Designing an antibody Fv against a cupin 2 conserved barrel domain protein from Pseudomonadota

Target sequence: MHRDEFLAALSSEGFNEVVTVTREPNVALDLHAHPFEAKALILEGNLTIRTGRTDDDARTYSAGDVFHLAANIEHSEQYGPEGVSYLVGRK

Starting Fv, with heavy and light chains each numbered sequentially: VH: QVQLLESGGGLVQPGGSLRLSCAASGFTFSRYFMSWVRQAPGKGLEWVSGILAFRGSTYYADSVKGRFTISRDNSKNTLYLQMNSLRAEDTAVYYCARKDDDEGDRGYFDYWGQGTLVTVSS VL: QSVLTQPPSASGTPGQRVTISCSGSSSILGLSSVSWYQQLPGTAPKLLIYKNNERPSGVPDRFSGSKSGTSASLAISGLQSEDEADYYCSAEDFSKDTWVFGGGTKLTVL

The predicted pose of the binder on its target:
Amino acid sequence: MHRDEFLAALSSEGFNEVVTVTREPNVALDLHAHPFEAKALILEGNLTIRTGRTDDDARTYSAGDVFHLAANIEHSEQYGPEGVSYLVGRK
Amino acid sequence: QVQLLESGGGLVQPGGSLRLSCAASGFTFSRYFMSWVRQAPGKGLEWVSGILAFRGSTYYADSVKGRFTISRDNSKNTLYLQMNSLRAEDTAVYYCARKDDDEGDRGYFDYWGQGTLVTVSS
Amino acid sequence: QSVLTQPPSASGTPGQRVTISCSGSSSILGLSSVSWYQQLPGTAPKLLIYKNNERPSGVPDRFSGSKSGTSASLAISGLQSEDEADYYCSAEDFSKDTWVFGGGTKLTVL
Repeated sequence: MHRDEFLAALSSEGFNEVVTVTREPNVALDLHAHPFEAKALILEGNLTIRTGRTDDDARTYSAGDVFHLAANIEHSEQYGPEGVSYLVGRK
Repeated sequence: QVQLLESGGGLVQPGGSLRLSCAASGFTFSRYFMSWVRQAPGKGLEWVSGILAFRGSTYYADSVKGRFTISRDNSKNTLYLQMNSLRAEDTAVYYCARKDDDEGDRGYFDYWGQGTLVTVSS
Repeated sequence: QSVLTQPPSASGTPGQRVTISCSGSSSILGLSSVSWYQQLPGTAPKLLIYKNNERPSGVPDRFSGSKSGTSASLAISGLQSEDEADYYCSAEDFSKDTWVFGGGTKLTVL
């Protein structure tokens, strides 16, 4: 997705808290959840999100990809060998 | 005791080149998005360029794109700005600034150096 | 012109409350938080407010910030002579991965 399309989508969907996040290479975050809904566009690098207990629930997102997590969904995160940078809206 | 110490400023003719350096200490330099911000005499602040932690992806204001190159050497805790094709309007104090990486939010500049003066004049 | 608009000057007397405005487009201030910087004469800028209304350690609580819609404000209560400085608002332009500053406000303490 193009950046301008993504920012317009965030605005129209009521995401009014936007940040840019950068994470270091080859680090993982264990299972956790957030009380906010999150929608993110990957800018650089890659990120794997697991929302279940099997590899079938894992997805890897690269530059131009969008991920969307409802509030309170348990997930884990794995950052690729170049880290990851993404633009995220929260609500 | 975060410190940012700029150097390399001076007088240069239009069309000339200059390289600025910023020595960082008191923090883990490689983890921070770093920027150059400039201020022309008697004028306001203008963000010039930034460089991402880890991978070193680079960002530029339209006013300097194609002429300036930001870089970093994490082994020396040093940020650089290579300025080519300099113009009179590039005359300014150039500040090295760190962007806060707390919670991944990079929306503000939490530490600034004292600046180095670049004068572009015939 | 600056993407963020500030009044070029403001003034007050010691003990008064003054405010400095910062306005911008919905594409900038509608999405970005605002930060404020104080620049004393002859010195580098210093972070004063971040995330619209948060103060870094060491900044007195007489400095406060707010944002509503596409307008942000810095308020200084109990004005002191050492508050005489230039004040800049700043925000991120997420569409360009750039950062923008307001034109600055020169505060004079009379």

All structures and binding effects described here are predicted by computation, and none is a laboratory measurement.

1. Does light S33->P leave the target bound more firmly than the starting design does? Result: No, just about as firmly, by prediction. This CDR-L1 serine makes no lasting contact, and proline only grazes target E17 and V18. The position seems peripheral enough to tolerate a rigid ring without profiting from it. The starting sequence remains the working design.

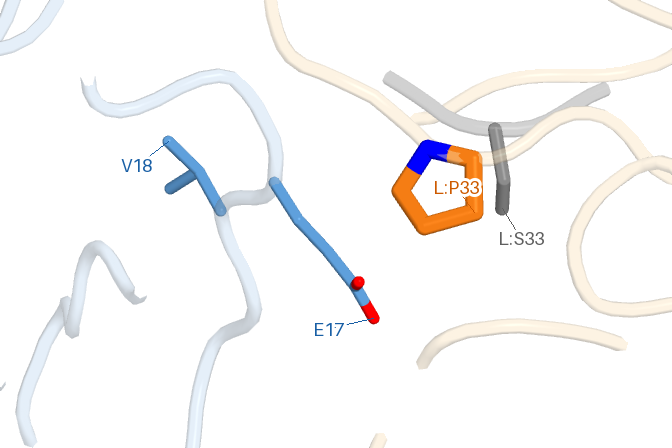
Light S33->P beside target E17 and V18, with the old side chain gray, the new one orange and target residues blue. Dashes in these pictures mark polar contacts in a single prediction; the text follows the consensus of the predictions, so the two can differ.

2. Would the heavy R31->K/L52->E/F54->Y/D105->V variant bind weaker than the working design, or stronger? Result: Stronger, the prediction says. In CDR-H1, K31 loses arginine's salt bridge to target E24. In CDR-H2, E52 hydrogen-bonds to target T22, where leucine only rested against it, and Y54 covers target R23, E24 and P25 as phenylalanine did. In CDR-H3, V105 settles against target V19, which aspartate only brushed. A polar partner for threonine and a nonpolar one for valine could both help, though no single mutation can be credited. All four enter the working design.

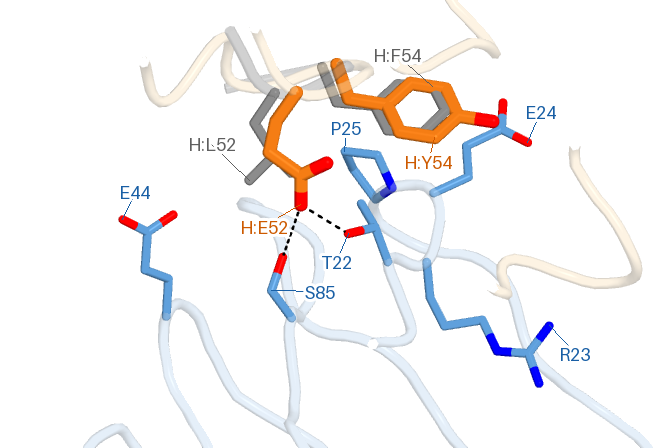
Heavy F54->Y and L52->E with target T22, R23, E24, P25, E44 and S85.

3. Does light F94->L leave the Fv binding better or worse than the working design? Result: Neither; predicted binding looks about equal. In CDR-L3, leucine keeps the backbone hydrogen bond to target R3 and the contact with target L7 and V18, but no longer reaches V19 and L87. A smaller hydrophobic side chain apparently serves this nonpolar patch adequately. F94 stays.

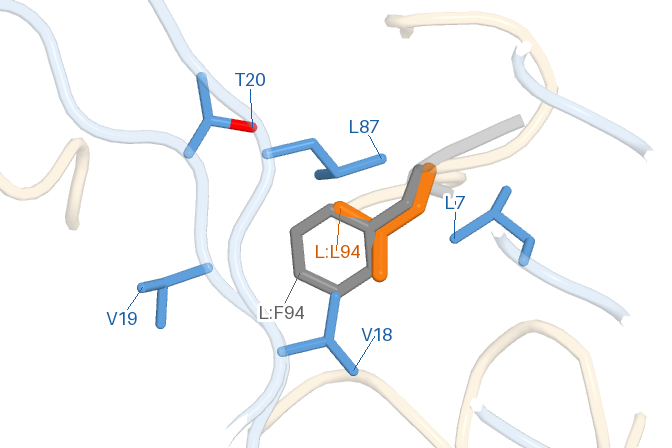
Light F94->L among target L7, V18, V19, T20 and L87.

4. If the Fv carried heavy R55->S, would its binding get stronger? Result: No, it is expected to stay about the same. The CDR-H2 arginine forms a salt bridge with target E44 and a hydrogen bond to the backbone of target E82. Serine instead hydrogen-bonds to E44, while heavy Y54 gains contact with target T22. These may offset the loss, suggesting that positive charge is optional here. R55 is kept.

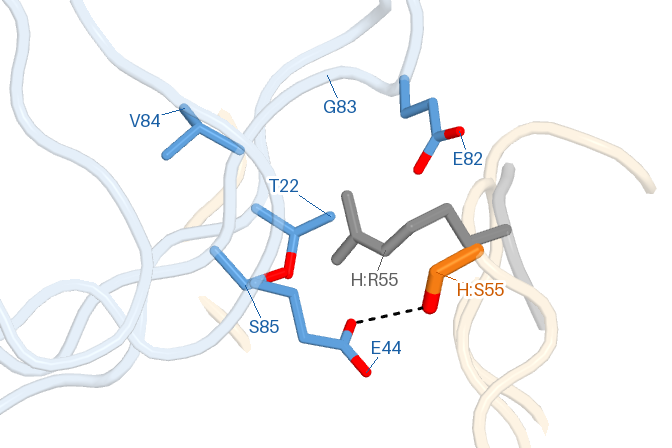
Heavy R55->S near target T22, E44, E82 and S85.

5. Does the heavy Y54->F/G104->L variant bind more tightly than the working design? Result: No, less tightly, as modelled. F54 touches the same target residues as tyrosine. In CDR-H3, however, L104 loses glycine's backbone hydrogen bond with target T22 and merely skims target R90. Heavy R106 loses its backbone bond with target T20, heavy V105 leaves target V19, and heavy E52 sits close to the like-charged target E44. Disruption of CDR-H3 is the likelier cause, although the mutations come as a pair. Neither is kept.

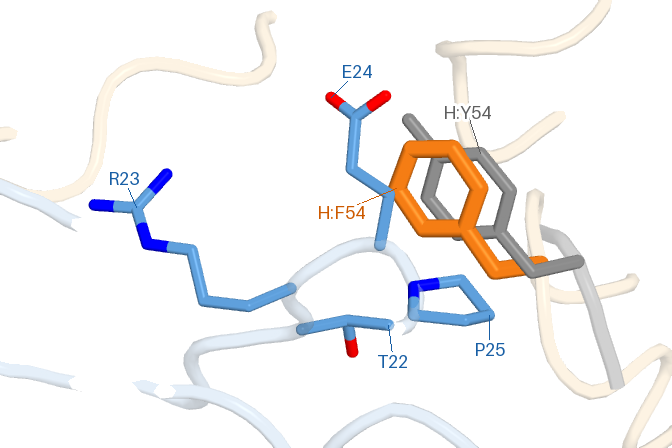
Heavy Y54->F against target T22, R23, E24 and P25.

6. Is the target held more firmly with heavy Y54->N/G104->F/R106->K/light D97->P than with the working design? Result: No, far less firmly, by prediction. The Fv cannot be placed reliably, so the new contacts are unknown. The mutations remove the ring over target R23 to P25, replace the CDR-H3 residues whose backbones bond with target T22 and T20, and delete a CDR-L3 salt bridge to target R3. The blame cannot be divided among them, and the working design stands.

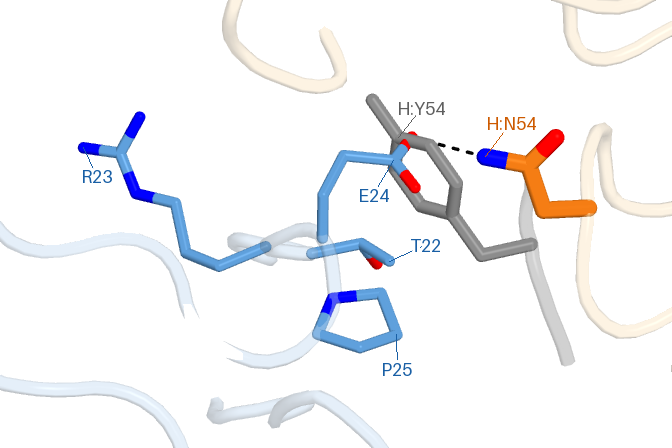
Heavy Y54->N with target T22, R23, E24 and P25.

7. Would heavy E103->Y make predicted binding weaker or stronger than in the working design? Result: Probably neither; roughly equal. Glutamate and tyrosine make the same hydrogen bond from the CDR-H3 backbone to target R23. Because the main chain supplies it, the side chain seems to matter little. E103 remains.

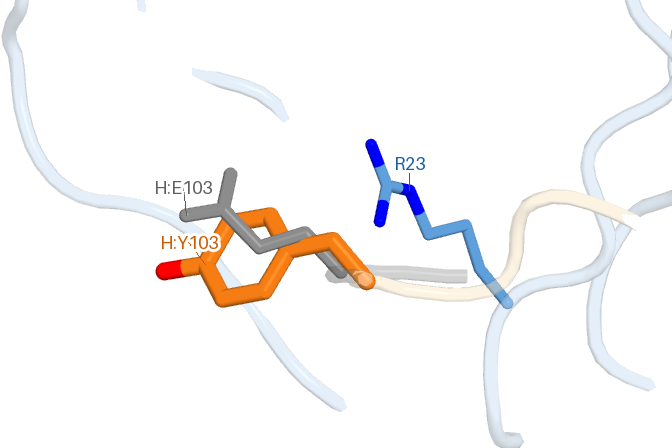
Heavy E103->Y next to target R23.

8. Is binding better or worse with heavy A53->Y/V105->F than with the working design? Result: Worse, in the prediction. In CDR-H2, A53 lightly touches target T22, and tyrosine adds only a glancing contact with target E24. In CDR-H3, F105 keeps target V19 and also reaches R90. Heavy K31 gains a salt bridge to target E24, and heavy Y54 leaves target R23 for T22 and the E82 backbone. Meanwhile, heavy E52 and S57 lose their hydrogen bonds to target T22 and E44. The added bulk may unseat CDR-H2, but either ring could be responsible. Both mutations are dropped.

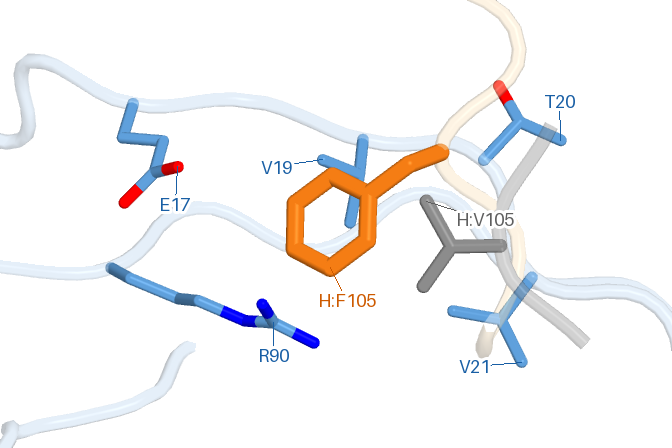
Heavy V105->F near target E17, V19, T20, V21 and R90.

9. With heavy G104->S, would binding get stronger? Result: No, it is predicted to weaken instead. Serine loses the backbone bond with target T22 and only brushes target E17, V19 and R90. Its CDR-H3 neighbours, heavy E103 and R106, lose their backbone bonds to target R23 and T20, and heavy Y54 slips off target P25. Even a small side chain disturbs this pairing, which suggests that it needs glycine's compactness or unusual backbone freedom. G104 stays.

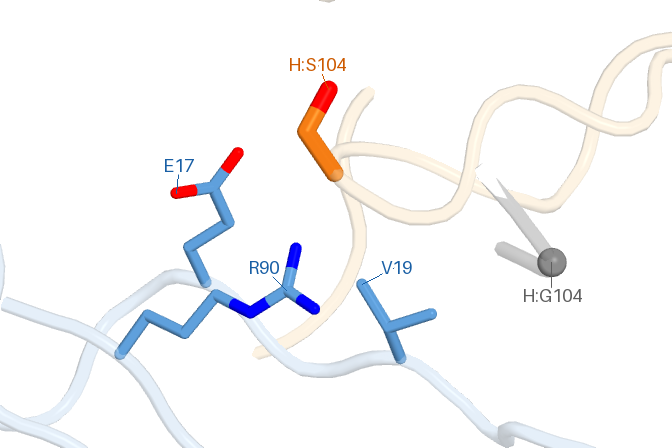
Heavy G104->S with target E17, V19 and R90, the old binder overlaid on the new pose.

10. Does the heavy E52->T variant bind more tightly than the working design? Result: No, far less tightly, as computed. Glutamate hydrogen-bonds to target T22, whereas threonine leaves no dependable binding arrangement to inspect. Losing that bond may not be the whole story, since the starting leucine also lacks it. Threonine may be too short, or its branching near the backbone may fit CDR-H2 poorly. E52 is retained.

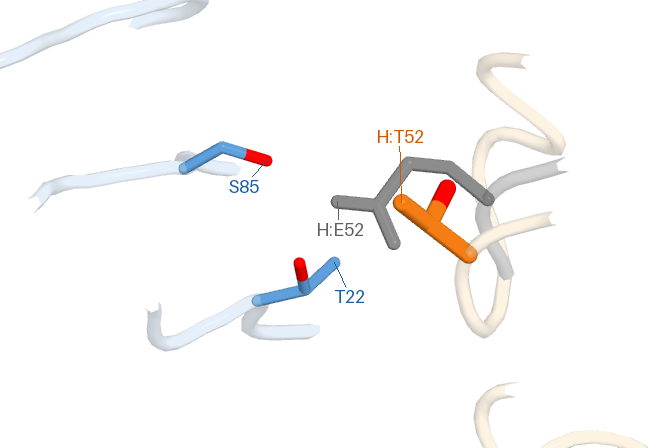
Heavy E52->T beside target T22 and S85.

11. Does light D97->E leave the target bound more firmly than the working design does? Result: No, about as firmly, by prediction. The longer acid preserves the CDR-L3 salt bridge to target R3 and also lies against that arginine, while light S95 gains a hydrogen bond to target D4. These extra contacts bring no clear benefit, and the working design is unchanged.

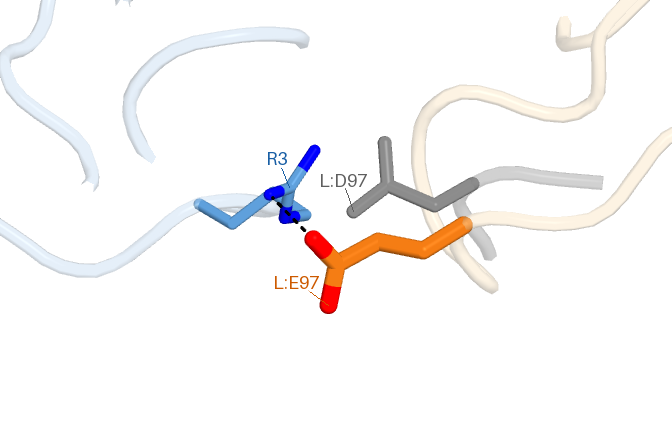
Light D97->E beside target R3.

12. Would the heavy R106->T variant bind weaker than the working design, or stronger? Result: Much weaker, the prediction indicates. Arginine lies against target T20 and pairs with it backbone to backbone, while threonine bonds to the backbone of target V18 instead. Heavy E103 and G104 lose their bonds to target R23 and T22, and heavy Y54 leaves target P25. The long side chain probably helps keep CDR-H3 aligned with the target strand. R106 stays.

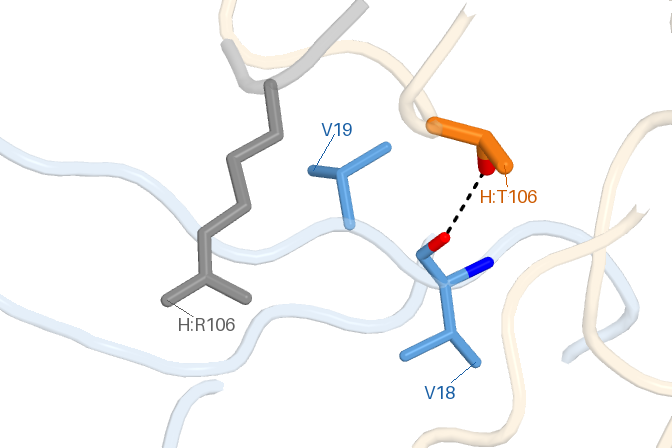
Heavy R106->T with target V18 and V19, the old binder overlaid on the new pose.

13. Does light D97->A leave the Fv binding better or worse than the working design? Result: Better, as modelled. Alanine gives up the salt bridge and only just reaches target R3. Light S95 gains a hydrogen bond to target D4 and heavy Y54 meets target T22, while heavy R55 loses its bond to the target E82 backbone and the heavy R106 side chain leaves target T20. The D4 bond also appears with glutamate, so the contacts do not fully explain the gain. Perhaps an acid here costs more in lost hydration than its salt bridge repays. A97 joins the working design.

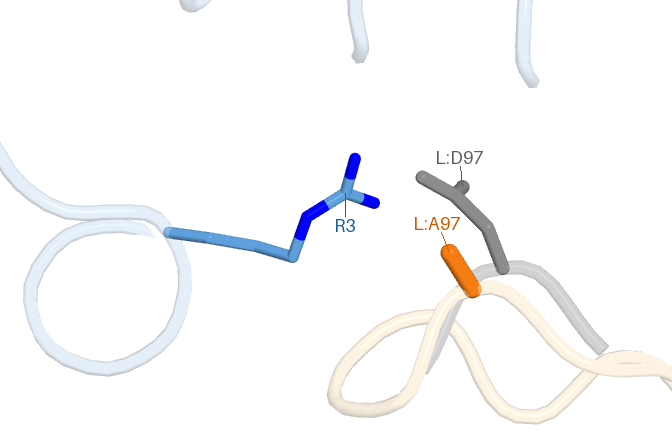
Light D97->A beside target R3.

14. If the Fv carried heavy D101->N/light S32->A, would its binding get stronger? Result: Yes, it is predicted to. Neither position, in CDR-H3 and CDR-L1 respectively, holds a contact with the target before or after, but heavy R106 again rests against target T20. Removing a charge or a hydroxyl may help the loops settle, though the cause is uncertain and the mutations are not separated. Both enter the working design.

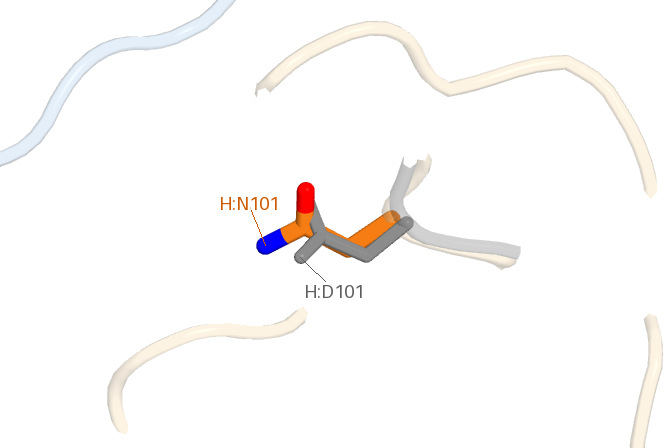
Heavy D101->N, with no target residue close enough to be drawn.

15. Does the heavy E52->R/R55->I/G104->Y/light L31->W variant bind more tightly than the working design? Result: No, far less tightly, by prediction. Heavy R52 trades target T22 for a salt bridge to E44 and contact with S85. Heavy I55 touches target E44 and E82 without arginine's salt bridges. In CDR-L1, W31 spreads over target L10, S11, N16 and V18, but loses leucine's contact with L7 and backbone bond with V18. Heavy Y104 has no lasting contact, and CDR-H3 loses its hold on target V19, T20 and T22. New salt bridges from heavy K31 and E103 to target E24 and R23 evidently cannot compensate. The pattern resembles other replacements of G104, but any of the mutations may contribute. None is kept.

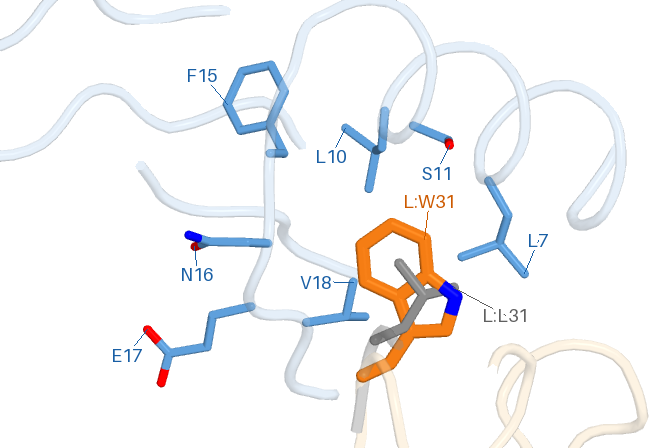
Light L31->W among target L7, L10, S11, N16 and V18.

The best design overall is design 14, which carries heavy R31->K/L52->E/F54->Y/D101->N/D105->V/light S32->A/D97->A. It is predicted to bind far better than the start, with a confidently modelled interface.

Final sequence: VH: QVQLLESGGGLVQPGGSLRLSCAASGFTFSKYFMSWVRQAPGKGLEWVSGIEAYRGSTYYADSVKGRFTISRDNSKNTLYLQMNSLRAEDTAVYYCARKDNDEGVRGYFDYWGQGTLVTVSS VL: QSVLTQPPSASGTPGQRVTISCSGSSSILGLASVSWYQQLPGTAPKLLIYKNNERPSGVPDRFSGSKSGTSASLAISGLQSEDEADYYCSAEDFSKATWVFGGGTKLTVL

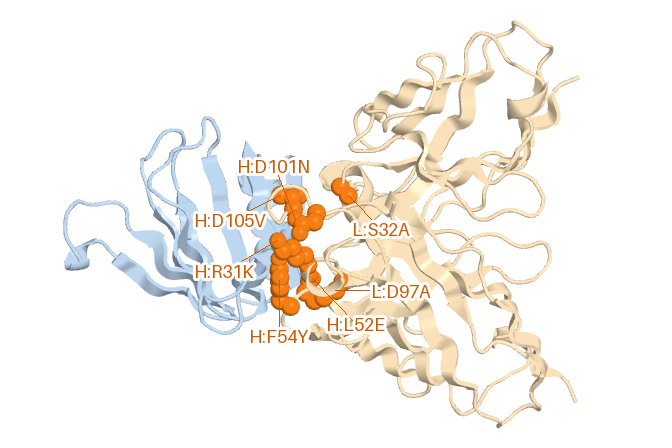
The whole final complex, with the target pale blue, the binder pale orange and side chains that differ from the start as orange spheres.

What does this target want from a binder? Above all, the predictions favor backbone pairing along the target strand from V18 to R23. Heavy G104 and R106 pair with target T22 and T20, heavy E103 bonds to R23, and light L31 pairs with V18. Glycine is preferred at heavy 104 and arginine at 106, while 103 also accepts tyrosine.

Around this strand, the predictions favor heavy E52 against target T22, an aromatic ring at heavy 54 over target R23 to P25, and heavy V105 on target V19. Light 94 suits phenylalanine or leucine against target L7 and V18, and alanine outperforms either acid at light 97. Heavy R55 and S57 engage target E44, although serine also serves at 55. Light E92 and S95 bond to target T20 and D4, but neither is varied here.

The predictions argue against a side chain at heavy 104, threonine at heavy 52 or 106, and large rings at heavy 53 and 105 together. They give little reason to add salt bridges at the expense of the backbone pairing.